The target is a bacterial peptidase M15A C-terminal domain-containing protein.

Target sequence: MILKEGVRTLGVSRELIIAFIIVNEVFRYFDYQFVVTSITDSKHSYKSLHYSGNAFDLRTRHIKDSKIIETIVNVIKERLGKDYDVVLEPDHIHIEYQPVF

Starting nanobody, numbered sequentially along the chain: QVQLQESGGGLVQAGGSLRLSCAASGRTLIMLLVGWFRQAPGKEREFVATVKWLGTSTVYADFVKGRFTLSRDNAKNMVYLQMNSLKPEDTAVYYCGASSSLGIVTSPRDYDYWGQGTQVTVSS

Co-folded model of the target and the binder:
Amino acid sequence: MILKEGVRTLGVSRELIIAFIIVNEVFRYFDYQFVVTSITDSKHSYKSLHYSGNAFDLRTRHIKDSKIIETIVNVIKERLGKDYDVVLEPDHIHIEYQPVF
Amino acid sequence: QVQLQESGGGLVQAGGSLRLSCAASGRTLIMLLVGWFRQAPGKEREFVATVKWLGTSTVYADFVKGRFTLSRDNAKNMVYLQMNSLKPEDTAVYYCGASSSLGIVTSPRDYDYWGQGTQVTVSS
């Protein structure tokens, strides 16, 4: 797992750490670098893991085959389960902890 | 549990071709390696080729590169080994194996599931 320059990890939730571990295994399996390009973290609180920071973006531009990107998205959805939203965007994948109520 | 069943072995003349099939069944095959190994009488099981079930990474042993092609049909849970330009030294029992390794591995010890094998005999 690589963090893009300028990405802050302050406020990362337990649920995001679980997601990082699972997504890292998926990217290792597909032989692509797992690069976090953005983390939605808590506003201005260095000690607080607040749940507004339960999302991150990961890079897809280094993956040229859109079929592989679709497969990665589907495997991540399967591995993370229903409490996470996994959304494919034009140049990244957005992952958000969003538990079902 | 993953279960594997090989088919497509037989007797062929040198220079000929065979296509081996490996049928997989059981739990979902997400993030597995599926590969082929072979064992001649009195020898250890040796690596032939492996592929990531969902990826594009395929690795061949040096001795078969260019003659054998590994492919898969995920909808049918099948892995195929197309063997061309067969030589008498290719005579062996061919095994399908599966591994839960995240990276490519080529040792039989790193494979957790095995089929029963299919005999390939190449005559002079």
């Amino acid at each position: 797992m690589i963090l893009k320059e300028g990405v802050r990890t302050l406020g990362v939730s337990r649920e995001l750490i679980i997601a990082f571990i699972i997504v890292n295994e998926v990217f290792r399996y597909f032989d692509y670098q797992f690069v976090v390009t953005s983390i939605t973290d808590s506003k201005h609180s260095y000690k607080s893991l607040h749940y507004s920071g339960n999302a991150f973006d990961l890079r897809t531009r280094h993956i040229k085959d859109s079929k592989i990107i679709e497969t990665i998205v589907n495997v991540i959805k399967e591995r993370l389960g229903k409490d996470y939203d996994v959304v494919l965007e034009p140049d990244h994948i957005h992952i958000e902890y969003q538990p079902v109520f | 549990q993953v279960q594997l069943q090989e088919s497509g072995g037989g007797l062929v003349q040198a220079g000929g071709s065979l296509r081996l099939s490996c049928a997989a069944s059981g739990r979902t095959l997400i993030m597995l390696l599926v590969g082929w190994f072979r064992q001649a009488p009195g020898k250890e099981r040796e690596f032939v080729a492996t592929v990531k079930w969902l990826g594009t990474s395929t690795v061949y042993a040096d001795f078969v590169k260019g003659r054998f092609t590994l492919s898969r049909d995920n909808a049918k849970n099948m892995v195929y080994l197309q063997m061309n330009s067969l030589k008498p030294e290719d005579t062996a029992v061919y095994y399908c194996g599966a591994s839960s390794s995240l990276g490519i591995v080529t040792s039989p010890r790193d494979y957790d599931y095995w089929g029963q094998g299919t005999q390939v005999t190449v005559s002079s």

All structures here are modeled, so every effect on binding is a prediction rather than a measurement.

## Variant 1

The binder takes Leu32 to Asp, Lys52 to Asn and Leu102 to Pro. Leu32 (CDR1) hydrogen-bonds through its backbone to target Tyr29. Lys52 (CDR2) packs on that tyrosine, bonds to its backbone and forms a salt bridge with target Asp31. Leu102 (CDR3) lies against target Glu25 and Arg28.

Predicted binding is sharply reduced, with no reliable pose. Disturbing all three loops together leaves the culprit unclear.

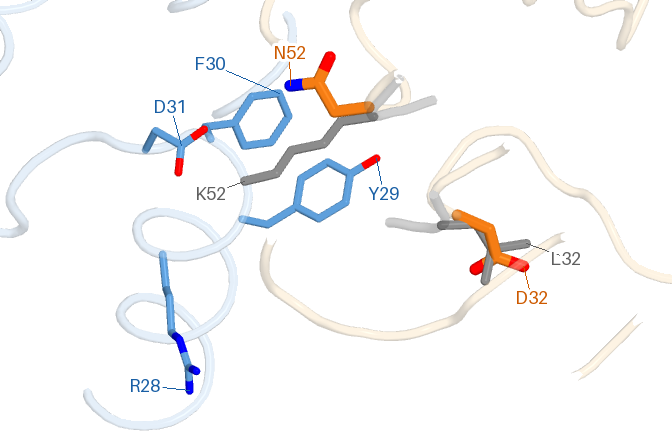
Lys52 to Asn and Leu32 to Asp, overlaid on the earlier pose near target Arg28, Tyr29, Phe30 and Asp31 (old side chains gray, new orange, target blue). Dashes in these pictures mark polar contacts in a single prediction; a bond that most other predictions lack is treated as absent in the text.

## Variant 2

Binder Leu54 to Tyr changes a CDR2 residue that packs on target Phe30 and bonds through its backbone to target Tyr29.

The variant scores below the starting design and has no dependable pose. The larger ring may not fit this arrangement of the loops.

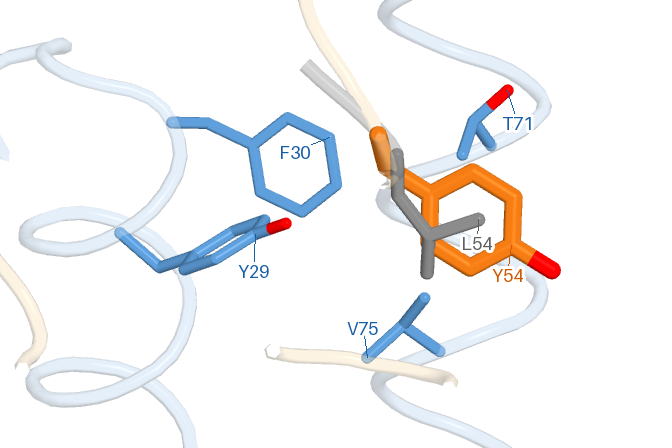
Leu54 to Tyr beside target Tyr29, Phe30, Thr71 and Val75.

## Variant 3

Binder Leu54 to Lys accompanies Leu102 to Tyr. The leucines cover target Phe30 and target Glu25 and Arg28, respectively.

Predicted affinity falls steeply, and the pose is uncertain. A charge against Phe30 could be costly, but the mutations cannot be separated.

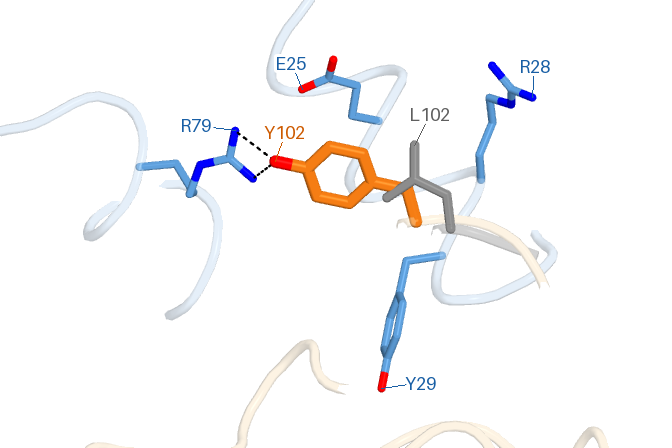
Leu102 to Tyr near target Glu25, Arg28, Tyr29 and Arg79.

## Variant 4

Binder Ser101 to Met alters a CDR3 position without stable target contact.

Predicted binding is essentially unchanged. Methionine finds no partner either, and serine stays.

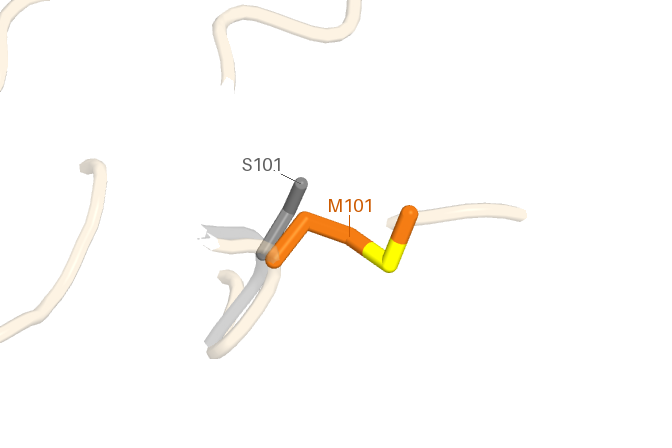
Ser101 to Met, with no target residue close enough to show.

## Variant 5

Binder Met31 to Asn replaces a CDR1 side chain resting on target Val26, Tyr29 and Val75.

This variant is predicted to bind much worse and lacks a credible pose. A short, polar amide is probably a poor cover for that hydrophobic patch.

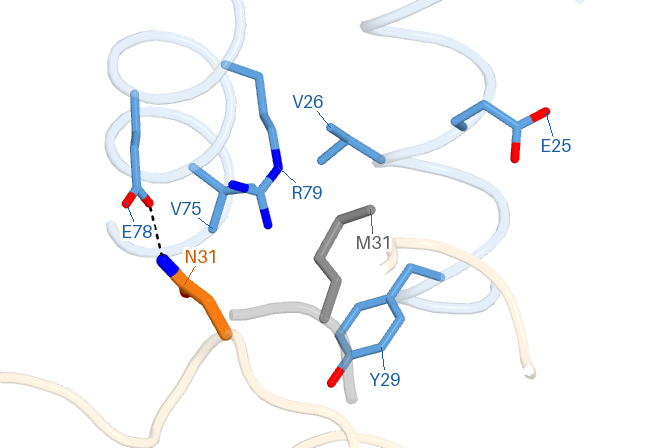
Met31 to Asn among target Glu25, Val26, Tyr29, Val75, Glu78 and Arg79.

## Variant 6

The binder mutations are Leu32 to Lys, Gly55 to Leu and Leu102 to Gln. On the target, Leu32 bonds to Tyr29, Gly55 (CDR2) grazes Tyr29 and Phe30, and Leu102 meets Glu25 and Arg28.

The result scores far below the starting design, with no settled pose. Trading the leucines for polar residues may be responsible.

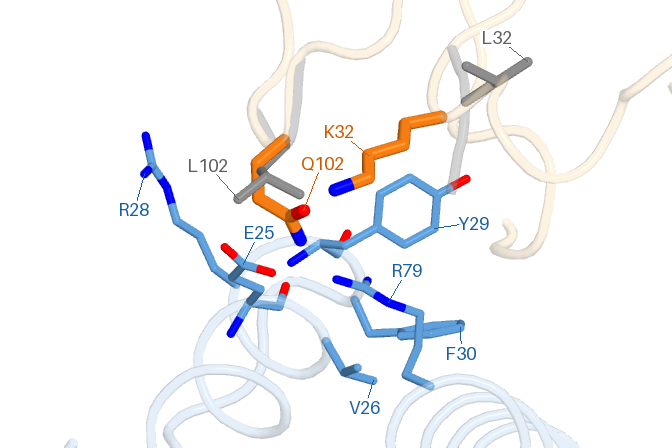
Leu102 to Gln and Leu32 to Lys, overlaid on the earlier pose near target Glu25, Arg28, Tyr29 and Phe30.

## Variant 7

Binder Thr56 to Ile changes a CDR2 residue that only brushes target Ile68.

Predicted affinity holds level. Isoleucine makes no lasting contact and is not kept.

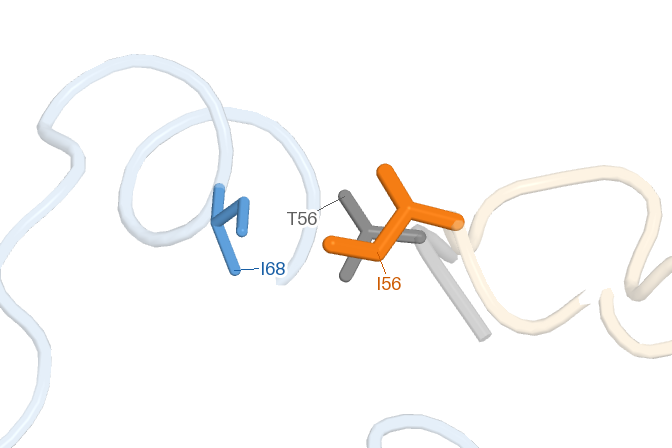
Thr56 to Ile near target Ile68.

## Variant 8

Binder Lys52 to Phe removes the amine pairing with target Asp31 and the Tyr29 backbone, while Leu102 to Lys puts a charge by target Glu25 and Arg28.

Predicted binding is greatly reduced, and no convincing pose emerges. Phenylalanine cannot reproduce lysine's polar bonds, though either mutation could be at fault.

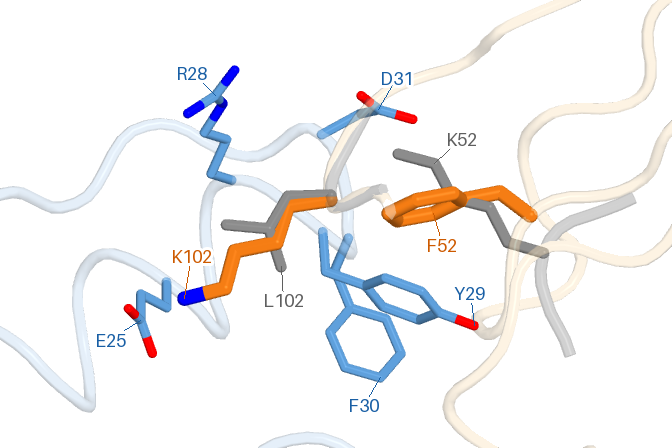
Leu102 to Lys and Lys52 to Phe, overlaid on the earlier pose near target Glu25, Arg28, Tyr29 and Asp31.

## Variant 9

Binder Leu32 to Gly comes with Gly55 to Ile. Leu32 bonds through its backbone to target Tyr29, and Gly55 scarcely reaches target Tyr29 and Phe30.

Predicted binding is improved, making this the best design so far. Gly32 keeps the bond, Ile55 packs on target Phe30, and the pose shifts. The backbones of binder Ile30 and Ser100 now bond to target Arg79, and binder Leu102 reaches target Val26. Meanwhile, binder Ile30 leaves target Val75, and binder Met31 loses its packing on target Val26 and Tyr29. Less bulk at 32 and more at 55 may together reseat the nanobody.

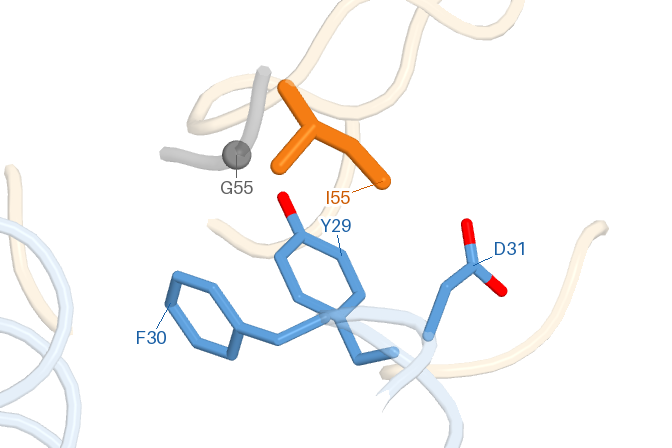
Gly55 to Ile beside target Tyr29, Phe30 and Asp31.

## Variant 10

Binder Lys52 to Asn is paired with Leu102 to Met. Lys52 still holds target Tyr29, and Leu102 now nestles among target Glu25, Val26, Tyr29 and Arg79.

Predicted affinity falls a long way, with no trustworthy pose. Asparagine may be too short to replace lysine, although methionine could contribute.

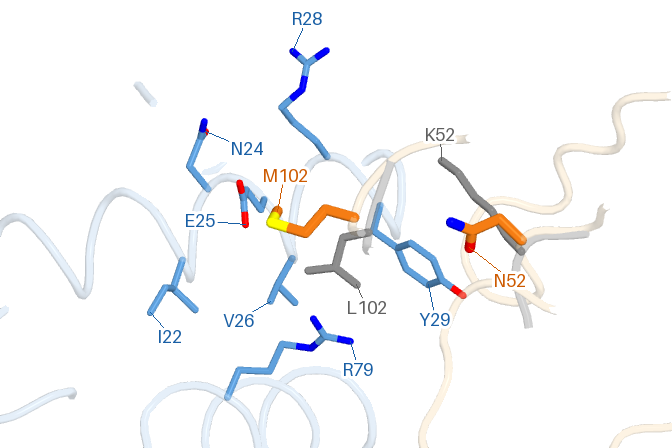
Leu102 to Met and Lys52 to Asn, overlaid on the earlier pose near target Glu25, Val26, Tyr29 and Arg79.

## Variant 11

Binder Ile30 to Ser shrinks a CDR1 residue that packs on target Glu78 and bonds through its backbone to target Arg79.

It scores about level with the best design so far and is not adopted. The packing goes but the bond survives, suggesting that the backbone matters more here.

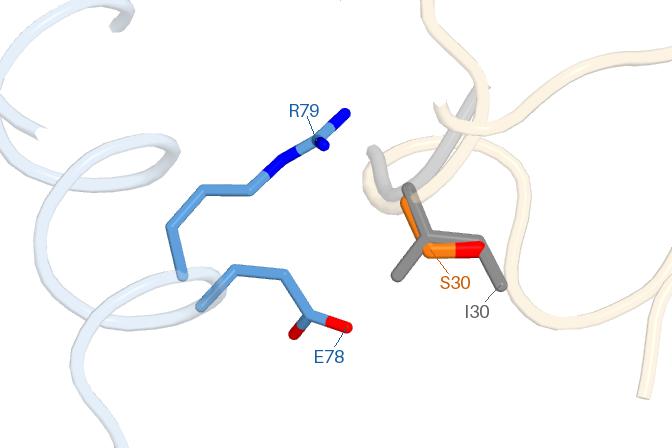
Ile30 to Ser beside target Glu78 and Arg79.

## Variant 12

Binder Ile55 to Pro and Leu102 to Ile change the residues lying on target Phe30 and among target Glu25, Val26, Tyr29 and Arg79, respectively.

The pair is predicted to bind far worse, without a reliable pose. Proline may distort CDR2, or isoleucine's branching may fit poorly.

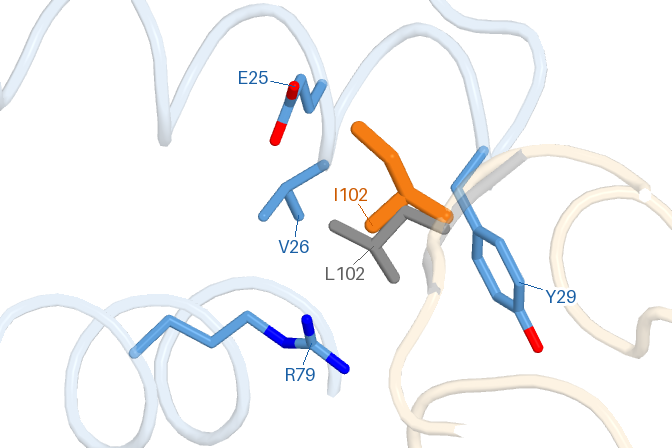
Leu102 to Ile, overlaid on the earlier pose among target Glu25, Val26, Tyr29 and Arg79.

## Variant 13

Binder Leu29 to Phe joins Lys52 to Trp. Leu29 (CDR1) skims target Asn74 and Val75, while Lys52 grips target Tyr29.

Predicted binding is heavily reduced, and the pose is unresolved. Every replacement of Lys52 so far has fared badly, though always alongside other mutations.

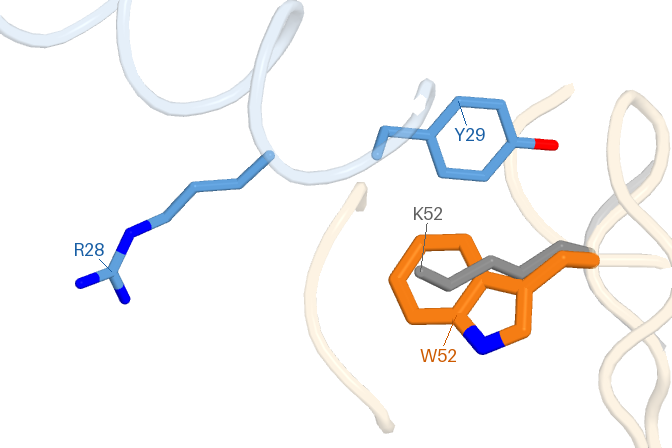
Lys52 to Trp beside target Arg28 and Tyr29.

## Variant 14

The binder takes Leu29 to Thr, at the fringe of target Asn74 and Val75, and Leu102 to Phe, among target Glu25, Val26, Tyr29 and Arg79.

Predicted affinity falls. Thr29 makes no stable contact, and Phe102 trades target Glu25 for Val75. Binder Lys52 regains its salt bridge with target Asp31, which apparently does not compensate.

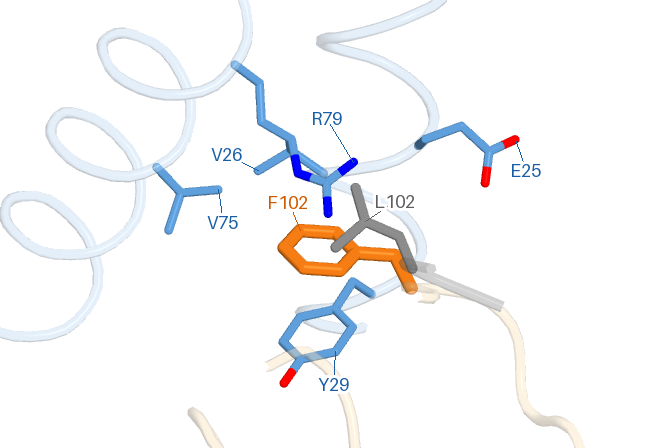
Leu102 to Phe among target Glu25, Val26, Tyr29, Val75 and Arg79.

## Variant 15

Binder Leu54 to Tyr returns, now alongside Gly32 and Ile55. Here the leucine packs on target Tyr29 and Phe30, with its backbone bonded to Tyr29.

The variant scores above the best design so far and replaces it. Tyr54 keeps those contacts and extends to target Thr71 and Val75, while binder Leu29 settles on target Glu78. The shifted pose probably accommodates a ring that the original did not, which would explain the contrast with variant 2.

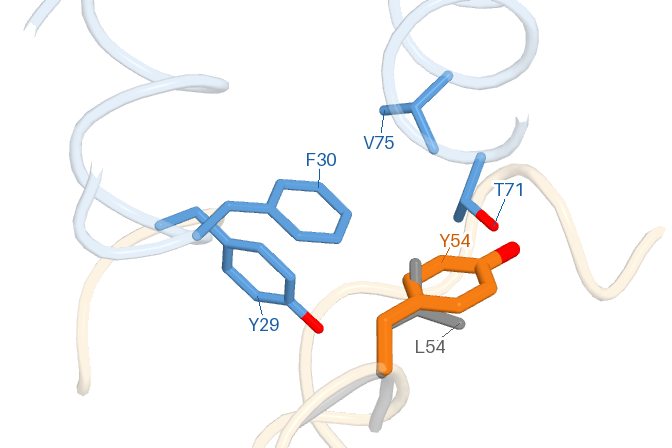
Leu54 to Tyr against target Tyr29, Phe30, Thr71 and Val75.

## Variant 16

Binder Thr58 to Ala trims a CDR2 residue with no persistent target contact.

Predicted binding barely moves. Alanine also stays clear of the target, and threonine is retained.

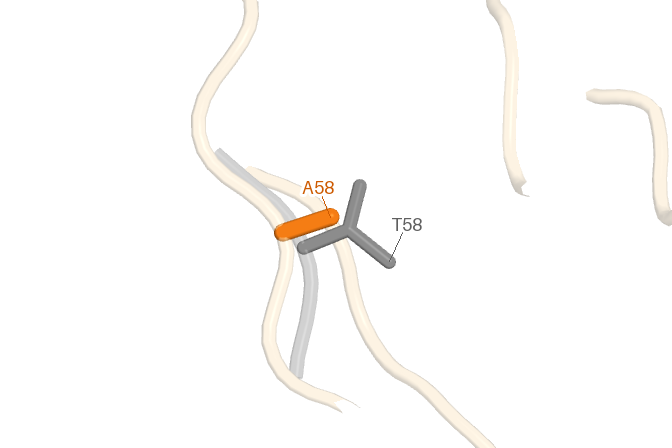
Thr58 to Ala, with no target residue close enough to show.

## Variant 17

The binder receives Ile30 to Ser, Met31 to Ile and Gly103 to Arg. On the target, Ile30 contacts Glu78 and Arg79, Met31 grazes Tyr29 and Arg79, and Gly103 (CDR3) has no steady partner.

This combination is predicted to bind better and is carried forward. Ser30 keeps the backbone bond to target Arg79, which Ile31 only brushes. Arg103 forms a salt bridge with target Glu25, despite the like charge of target Arg28 nearby. That bridge is a plausible cause, but Arg103 is never tested alone.

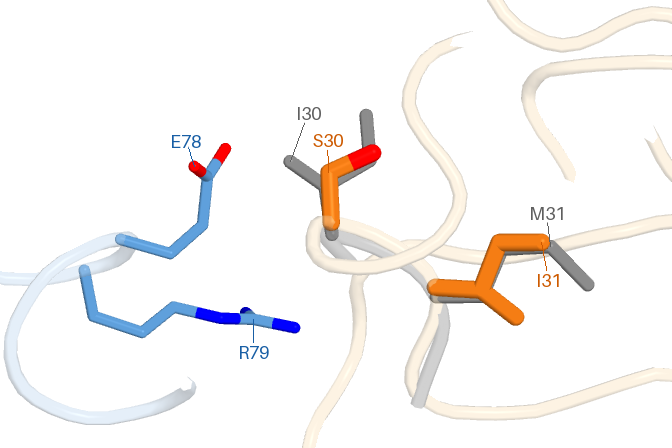
Ile30 to Ser and Met31 to Ile near target Glu78 and Arg79.

## Variant 18

Binder Gly32 to Ile adds a branched side chain where the backbone bonds to target Tyr29.

Predicted binding is reduced. Ile32 keeps the bond and packs on target Tyr29 and Val75, and the Lys52 bridge to target Asp31 reappears. However, binder Leu29, Ser30 and Tyr54 lose their contacts with target Glu78, Arg79 and Val75, respectively. The bulk seems to push its neighbors off the target.

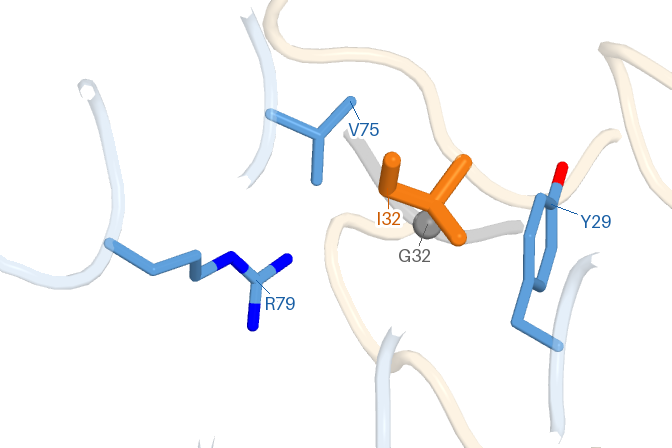
Gly32 to Ile near target Tyr29, Val75 and Arg79.

## Variant 19

Binder Gly32 to Ala adds just a methyl group at the same backbone contact with target Tyr29.

Predicted affinity is about the same, so glycine stays. Ala32 keeps the bond and packs on Tyr29, and binder Lys52 again pairs with target Asp31. A methyl appears small enough to spare neighboring contacts.

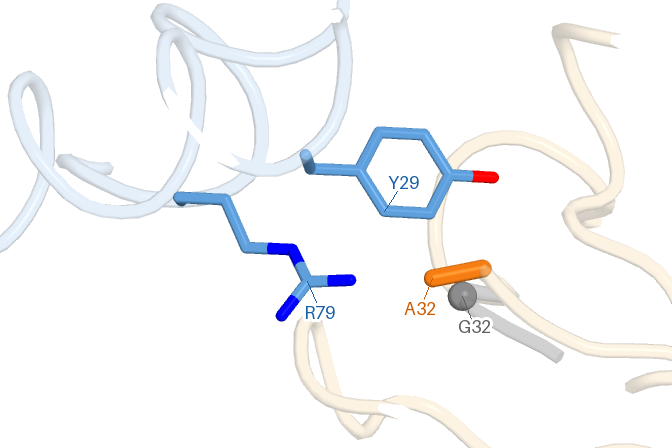
Gly32 to Ala near target Tyr29 and Arg79.

## The resulting design

Variant 17 is the overall best, carrying Ile30 to Ser, Met31 to Ile, Leu32 to Gly, Leu54 to Tyr, Gly55 to Ile and Gly103 to Arg. It is predicted to bind far better than the start, with moderate confidence in the modeled interface.

Final sequence: QVQLQESGGGLVQAGGSLRLSCAASGRTLSIGLVGWFRQAPGKEREFVATVKWYITSTVYADFVKGRFTLSRDNAKNMVYLQMNSLKPEDTAVYYCGASSSLRIVTSPRDYDYWGQGTQVTVSS

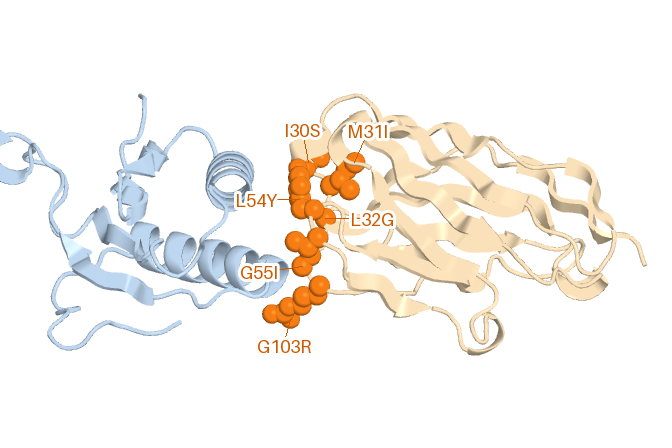
The final complex, with the target pale blue, the binder pale orange and mutated side chains as orange spheres.

The predictions favor a binder built around target Tyr29, which hydrogen-bonds with the backbones of binder Gly32, Trp53 and Tyr54 and with the Lys52 side chain. They favor glycine or alanine at binder position 32, isoleucine at 55 over target Phe30 and, with that pose established, tyrosine at 54 reaching target Thr71 and Val75. At the charged edges, binder Arg103 and Arg27 pair with target Glu25 and Glu78, while the backbones of binder Ser30 and Ser100 hold target Arg79.

The modeled results argue against bulk at binder position 32 and, in the starting pose, asparagine at 31. Binder Lys52 and Leu102 look best left alone, although they were only changed in combinations. The substitutions at binder positions 56, 58 and 101 bring no predicted gain.